# An antibody Fv against a phage tail assembly chaperone

The target was a phage tail assembly chaperone protein from Betaproteobacteria, annotated as E, 41 or 14; the sequence may represent a single domain.

Target: MKTYTLSFPVNAPDGGTITELTLRRLKAKEMKAVDLSPADGKVGGILKYVAIMSNVPLAVMDELDAADALQIVGEAADFLAPGTGATPSS

Starting Fv: VH: QVQLQESGGGLVNLGGSMTLSCVASGFTIKDYPMSWVRQTPEKTLELVAAIENVLDNTYYPDTLKGRVTISRDNAKKTLYLQMSSLNFEDTALYYCARENYNQLAFLYWGQGTTVTVSS VL: DIELTQSPPSLPVSLGDQVSISCRSSQSLLIDNGVNMLHWYLQKPGQSPKLVIYKASNRLSGVPDRFSGSGSGTDFTLKISRVAAEDLGLYFCSQSKEPIPTFGSGTKLEIK

In silico complex, binder last:
């Protein structure tokens, strides 16, 4: 489990403010359950995983600042695949 | 304003079944993880069931698996707990609860509905 | 499962006292960035539990600053300076590091 603090907080659906995401690990069956389309793109696809990992609605992911979205995608990729953030020589 | 109201408790025979309901207002029930938490006569708190919001994954303690089911009806704004094969250890006050933002903690609790298992 | 051992089970006090409640976890509750997934609830008589402290040390909005949480890893403390009548009731610690949260057995704060 891993926490990412947003540089640009977003509004929660019920009127509060989301200032951080807490990411649990993702299971392979959950990856299979996500409907990824070419329209999502690489970043959009990973943000669908982040929505599952954080239990934050997908509509909230669409409201993230781009800087936070890219940072979260990087954090999620490293978190999901330990060691894949290293060069191939590692 | 977030509000949760449980109903459906009462007396039930040993080995019986029942369904608890929790009506939610002030938020969209499908957007948040929801849980049933019970408080025993000894005042111990225990998670009974949880449902996640994105994929509707459900979680049950090993001791309850196979005889409890959490579900929700988004159109009725209602969370359900179905219980079967009830035993005396299921006598408790049952709360509907919603997590805080980002699965931190239970910020919102209902008033609870009492289940009493009798012979 | 992560077990939470809470002490003392009963804490008789006079109004104005400073008190401490302990919660010990069987496993570390620390996650990345130094965050501890340990929370404190107060259940006043006849009421449902209410969140007081989240992530070990963060007061929920509207909770008086006489409440403070501390600790990391496996050992956590809730302190109340100058106990008021509205602080009486049953205190629970809880962990959310695992998908199925667990709760401490409770500490009853009551008048001597």

The site took in the target's N-terminus, strands and loops from Ala12 to Arg24, helical residues including Glu30, Ala33 and Ile52, and the loop from Asn55 to Pro57. Numbering is sequential along each chain and follows no antibody scheme.

All structures were predicted, and every verdict on binding was computed from their interfaces rather than measured. Each mutant was built on the baseline, the best design up to that point, and compared with it.

## Heavy-chain Y101T/Y108D

In CDR-H3, Tyr101 lay against target Ala12, while Tyr108 only grazed target Asp14. Replacing both was predicted to destabilize the complex, so the baseline stood. Thr101 met target Ile18 instead, and Asp108 had no lasting contact. Heavy-chain Tyr32 and Asn102 lost hydrogen bonds to target Asp14 and the Glu20 backbone, respectively, suggesting that removing the rings unsettled neighbouring interactions.

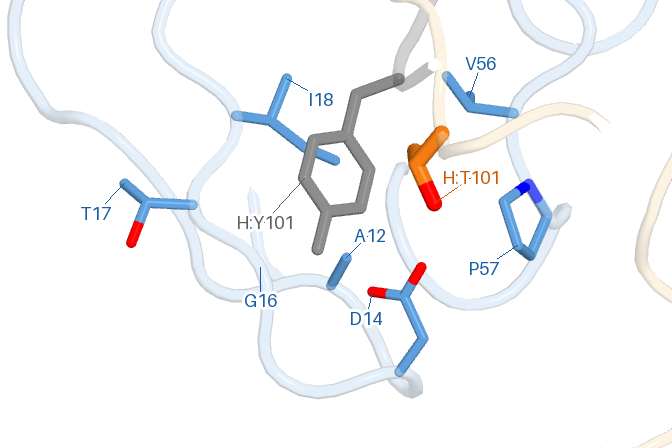
Heavy-chain Y101T near target Ala12, Ile18 and Pro57, with the old side chain gray, the new one orange and target residues blue. These views use one predicted model apiece and draw its polar contacts as dashes; the discussion ignores those that don't recur across predictions.

## Heavy-chain N57Q/light-chain I31F

Heavy-chain Asn57, in CDR-H2, hydrogen-bonded to target Glu30, and light-chain Ile31, in CDR-L1, rested on target Met1. The mutant was expected to reduce affinity sharply and was discarded. It could not be placed reliably on the target, leaving open whether the longer amide or the bulkier ring was responsible.

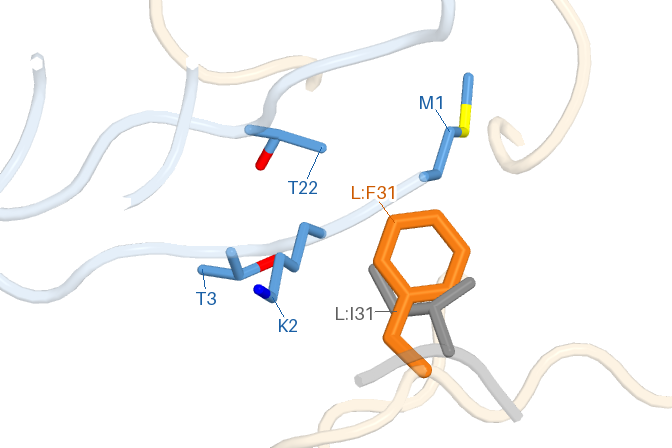
Light-chain I31F beside target Met1, Lys2 and Thr3.

## Heavy-chain E52V/N57M

Glu52 of CDR-H2 formed a salt bridge with target Arg24 and packed against target Asn55, though it sat near the like charge of target Glu30, Asn57's partner. With both mutations, the modelled interface deteriorated greatly, and neither was kept. Val52 hardly reached target Arg24, and Met57 lay against target Lys29 and Glu30 without the hydrogen bond. The lost polar pairings probably outweighed both the relief of repulsion and a new bond from heavy-chain Tyr59 to target Glu30.

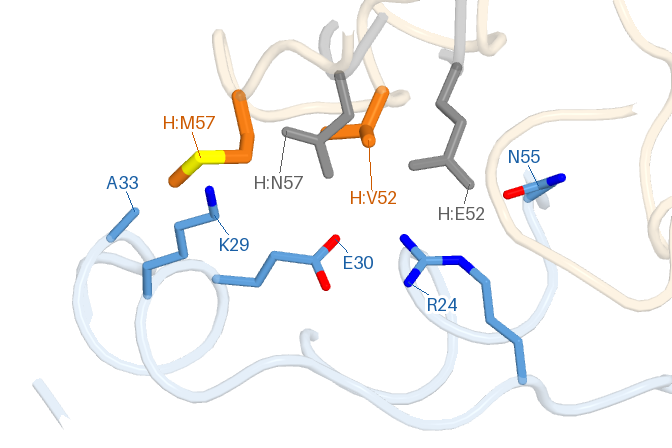
Heavy-chain E52V/N57M with target Arg24, Lys29, Glu30 and Asn55.

## Heavy-chain L107G/light-chain P101I

Neither heavy-chain Leu107 in CDR-H3 nor light-chain Pro101 in CDR-L3 had a persistent contact with the target. Together the mutations were predicted to stabilize the complex, and this mutant became the baseline. The new residues also stayed clear of the target, so their contacts do not explain the gain. Adding glycine and removing proline both free the backbone, which may have let the loops settle differently.

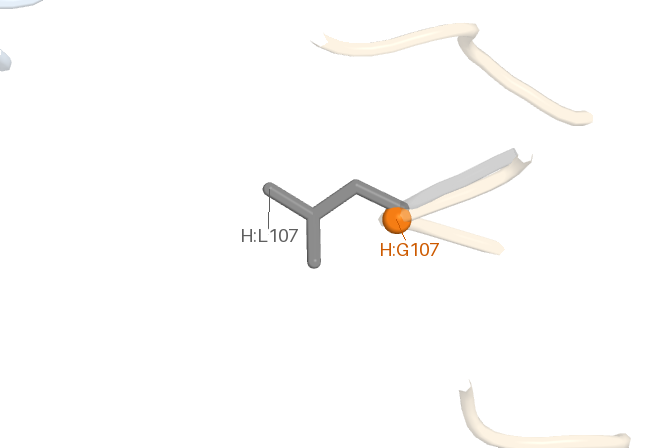
Heavy-chain L107G, with no target residue close enough to be drawn.

## Heavy-chain Y59W/L104Y

Tyr59 of CDR-H2 brushed target Arg24, and Leu104 of CDR-H3 packed against target Thr22. A large drop in predicted affinity ruled this mutant out. Tyr104 added contact with target Met1 and hydrogen bonds to the backbone of target Thr22 and Ser54. Trp59, however, made no regular contact, and heavy-chain Glu52 lost its salt bridge and its packing on target Asn55. The additions apparently could not offset that disruption.

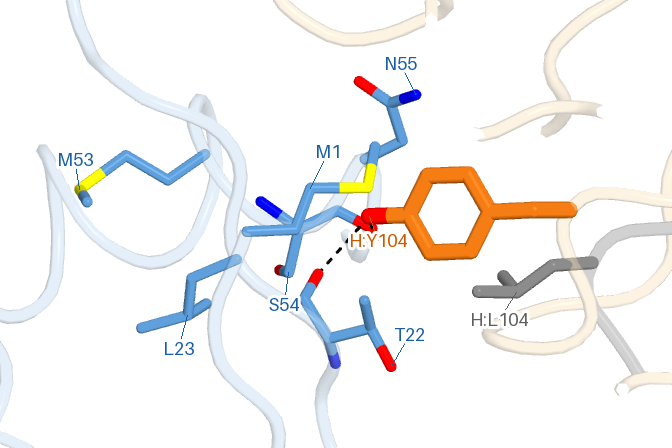
Heavy-chain L104Y near target Met1, Thr22 and Ser54.

## Heavy-chain L55D/light-chain S96A

Heavy-chain Leu55, in CDR-H2, nestled against target Glu30, Ala33 and Ile52; light-chain Ser96, in CDR-L3, skimmed target Met1. The pair was predicted to destabilize the complex severely and was dropped. No dependable binding arrangement emerged. A carboxylate would plausibly fit poorly on a largely nonpolar patch bordered by glutamate, although the serine mutation may have contributed.

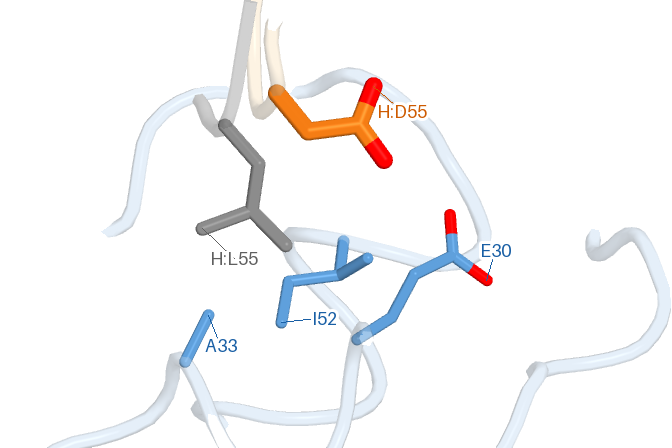
Heavy-chain L55D facing target Glu30, Ala33 and Ile52.

## Heavy-chain Y59F/Y101S

Tyr59 lightly touched target Arg24, whereas Tyr101 in this baseline spanned target Ala12, Pro13, Ile18, Val56 and Pro57. The modelled interface deteriorated markedly, leaving the baseline unchanged. Phe59 had no consistent partner, Ser101 scarcely reached target Ala12 and Ile18, and heavy-chain Asn102 lost its bond to the target's Glu20 backbone. Serine was probably too small to cover this hydrophobic surface.

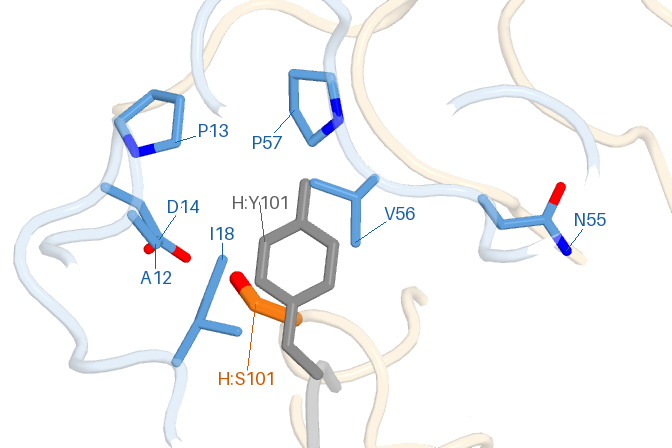
Heavy-chain Y101S among target Ala12, Pro13, Ile18, Val56 and Pro57.

## Heavy-chain N102F/light-chain S96D

Heavy-chain Asn102, in CDR-H3, hydrogen-bonded to the backbone of target Thr17, Thr19 and Glu20, and to the Thr19 side chain. Light-chain Ser96 made glancing contact with target Met1. These mutations were expected to reduce affinity and were not retained. Asp96 remained peripheral, Phe102 merely packed on target Ile18, and heavy-chain Gln103 replaced Leu104 against target Thr22. A phenyl ring cannot reproduce an amide's hydrogen bonds, the likeliest source of the loss.

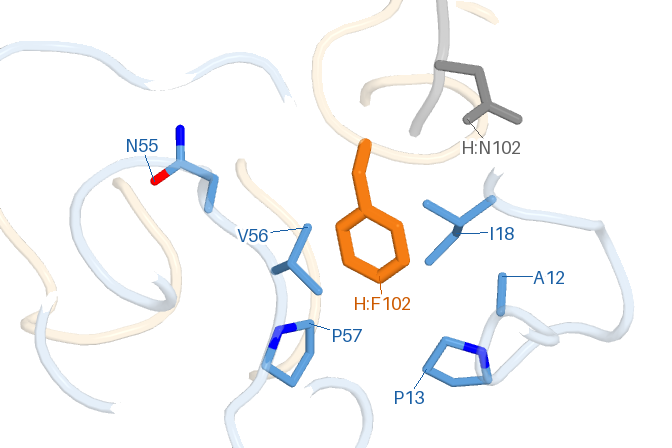
Heavy-chain N102F near target Ala12, Ile18 and Val56, with the old binder laid onto the new pose.

## Heavy-chain N57S/N102R

Asn57 bonded to target Glu30, and Asn102 to the target backbone between Thr17 and Glu20. Predicted affinity fell steeply when both were replaced, so the baseline held. The mutant's position on the target was too uncertain to yield contacts. Serine may have been too short, or arginine too long, to preserve the original bonds.

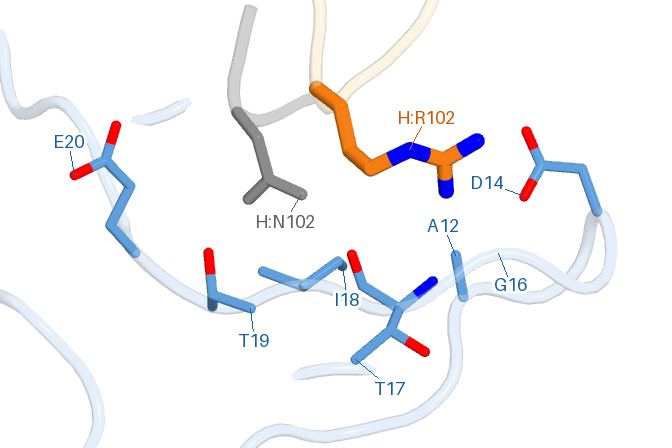
Heavy-chain N102R alongside target Thr17, Ile18, Thr19 and Glu20.

## Heavy-chain D31K/L55I

Asp31 of CDR-H1 lay against target Pro13 and Pro57, and Leu55 against target Glu30, Ala33 and Ile52. This combination was predicted to destabilize the complex and was set aside. Lys31 kept both proline contacts, but Ile55 no longer packed on target Glu30. Target Asp14 gained contacts with heavy-chain Phe27 and Thr28 while losing its hydrogen bond to heavy-chain Tyr32 and salt bridge to heavy-chain Arg98, probably an unfavorable exchange.

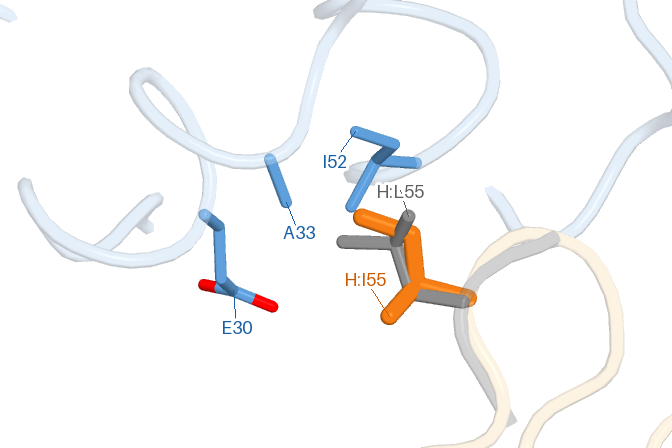
Heavy-chain L55I with target Glu30, Ala33 and Ile52.

## Heavy-chain E52I/light-chain M37K

Heavy-chain Glu52 paired with target Arg24 and hydrogen-bonded to target Asn55, while light-chain Met37, in CDR-L1, just reached target Met1. The mutant was expected to reduce affinity drastically and went no further. No trustworthy model of the complex resulted. Like valine, isoleucine cannot form the salt bridge, a plausible cause, though the added lysine was not tested separately.

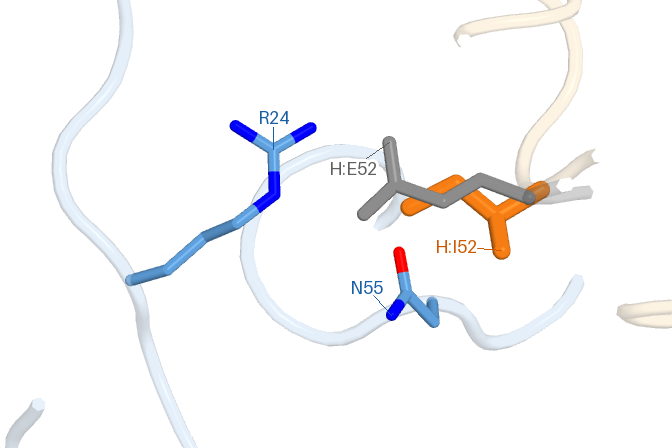
Heavy-chain E52I next to target Arg24 and Asn55.

## Heavy-chain Y101F/L104F

Tyr101 covered the hydrophobic patch around target Ala12 and Pro57, and Leu104 touched target Thr22. With two phenylalanines, the modelled interface deteriorated substantially, and the baseline remained. Phe101 kept its packing except on target Val56, while Phe104 also reached target Met1. Heavy-chain Asn102 traded its bond to the target's Glu20 backbone for one to Ser54. The missing hydroxyl or the added bulk may have shifted the loop, but these modest changes do not fully explain the decline.

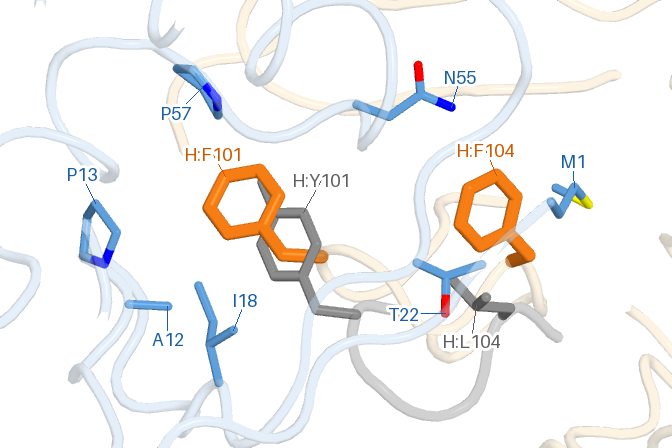
Heavy-chain Y101F/L104F near target Met1, Ala12, Ile18, Thr22 and Pro57.

## Heavy-chain E99I/light-chain V35I

Heavy-chain Glu99, in CDR-H3, had no sustained target contact, and light-chain Val35, in CDR-L1, grazed target Thr3. The mutations were expected to enhance affinity, and both entered the baseline. Ile35 packed against target Thr3, and light-chain Asp32 gained packing on target Met1; Ile99 remained out of contact. The extra carbon at position 35 may have filled a small gap, although an indirect benefit from removing the glutamate was also possible.

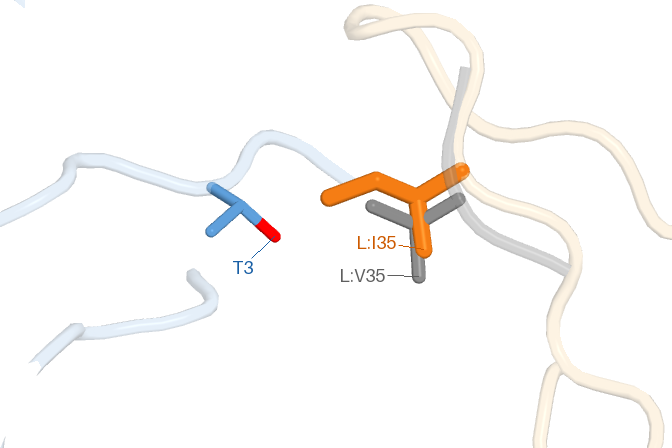
Light-chain V35I beside target Thr3.

## Heavy-chain D31W/N102Q

Asp31 rested on target Pro13 and Pro57, and Asn102 bonded to target Thr17, Thr19 and Glu20. The mutant was predicted to destabilize the complex strongly and was not adopted. Trp31 found no additional partners, and heavy-chain Tyr101 lost its packing on target Pro13. Gln102 bonded only to target Thr19, suggesting that one extra methylene put the amide out of register.

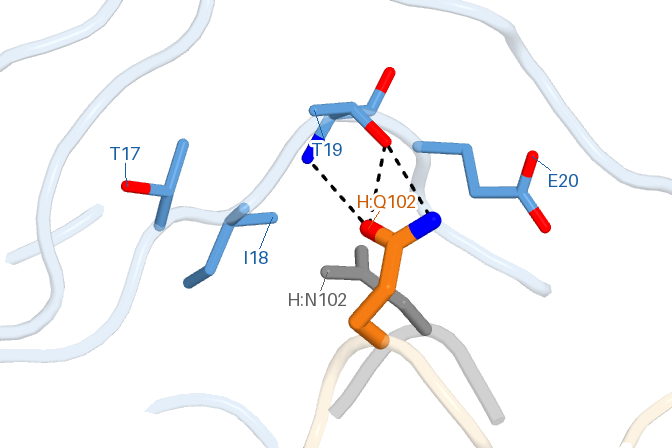
Heavy-chain N102Q with target Thr17, Ile18, Thr19 and Glu20.

## Heavy-chain Y59W/N102D

Tyr59 sat at the fringe of target Arg24, while Asn102 engaged target Thr17, Thr19 and Glu20. Expected affinity dropped far below the baseline, which was retained. Asp102 packed on target Ile18 and Thr19 but bonded only to the latter, probably because a carboxylate cannot donate hydrogen bonds. Trp59 made no lasting contact, and heavy-chain Glu52 lost its hold on target Arg24 and Asn55. That salt bridge broke in both Y59W mutants but survived with Y59F, implicating the larger ring.

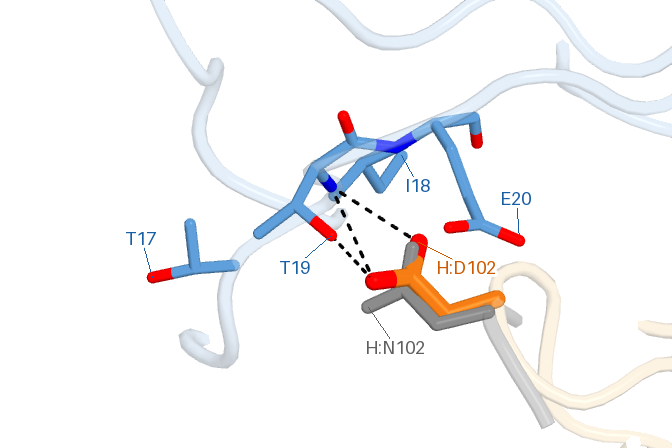
Heavy-chain N102D against target Thr17, Ile18, Thr19 and Glu20.

## Heavy-chain Y32D/light-chain N33W

Heavy-chain Tyr32, in CDR-H1, packed on and hydrogen-bonded to target Asp14. Light-chain Asn33, in CDR-L1, touched target Lys2 and Thr3 and bonded to the latter's backbone. The modelled interface deteriorated badly, and the mutant was rejected. Trp33 retained target Thr3 but lost Lys2, heavy-chain Asp32 only brushed target Pro57, and CDR-H2 bonds around target Asn55 rearranged. Replacing a hydrogen-bond donor with a negative charge near target Asp14 was probably costly.

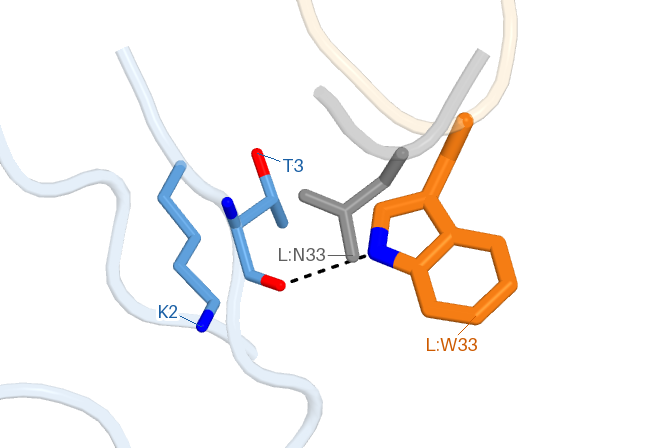
Light-chain N33W near target Lys2 and Thr3.

## The final design

The best design carried heavy-chain E99I/L107G and light-chain V35I/P101I. Its interface was confidently modelled and was predicted to be far more stable than the starting one.

Final Fv: VH: QVQLQESGGGLVNLGGSMTLSCVASGFTIKDYPMSWVRQTPEKTLELVAAIENVLDNTYYPDTLKGRVTISRDNAKKTLYLQMSSLNFEDTALYYCARINYNQLAFGYWGQGTTVTVSS VL: DIELTQSPPSLPVSLGDQVSISCRSSQSLLIDNGINMLHWYLQKPGQSPKLVIYKASNRLSGVPDRFSGSGSGTDFTLKISRVAAEDLGLYFCSQSKEPIITFGSGTKLEIK

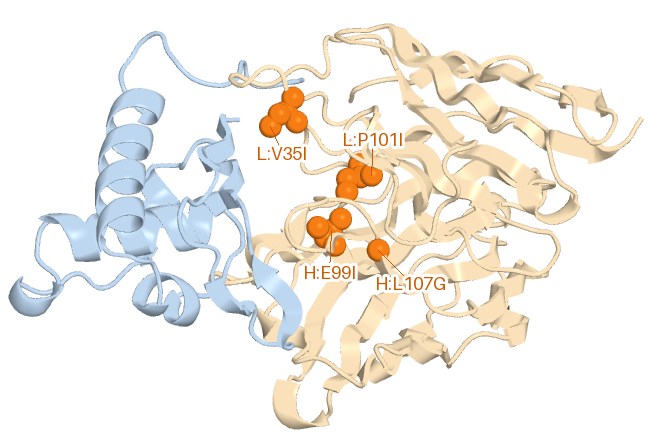
The final complex, with the target pale blue, the binder pale orange and side chains that differ from the start as orange spheres.

## What the target wants from a binder

Because mutations came in pairs, preferences at single positions remain inferences. In CDR-H3, the predictions favored tyrosine at heavy-chain 101 over the target's hydrophobic patch, asparagine's short, neutral amide at 102 against the Thr17 to Glu20 backbone, and leucine at 104. In CDR-H2, they favored an acid at 52 for target Arg24, leucine at 55 for the helical patch, and asparagine at 57 for target Glu30. Target Asp14 was best served by heavy-chain Tyr32 and Arg98.

On the light chain, the favored design paired Lys55 with target Glu20 and held the target's N-terminus through Ile31, Asp32, Asn33 and Ile35.

The predictions argued against removing established polar pairings, placing acids at heavy-chain 32 or 55, and adding bulk at heavy-chain 59 or 104. They favored leaving the central contacts intact and varying residues at the rim or out of contact, where every retained mutation lay.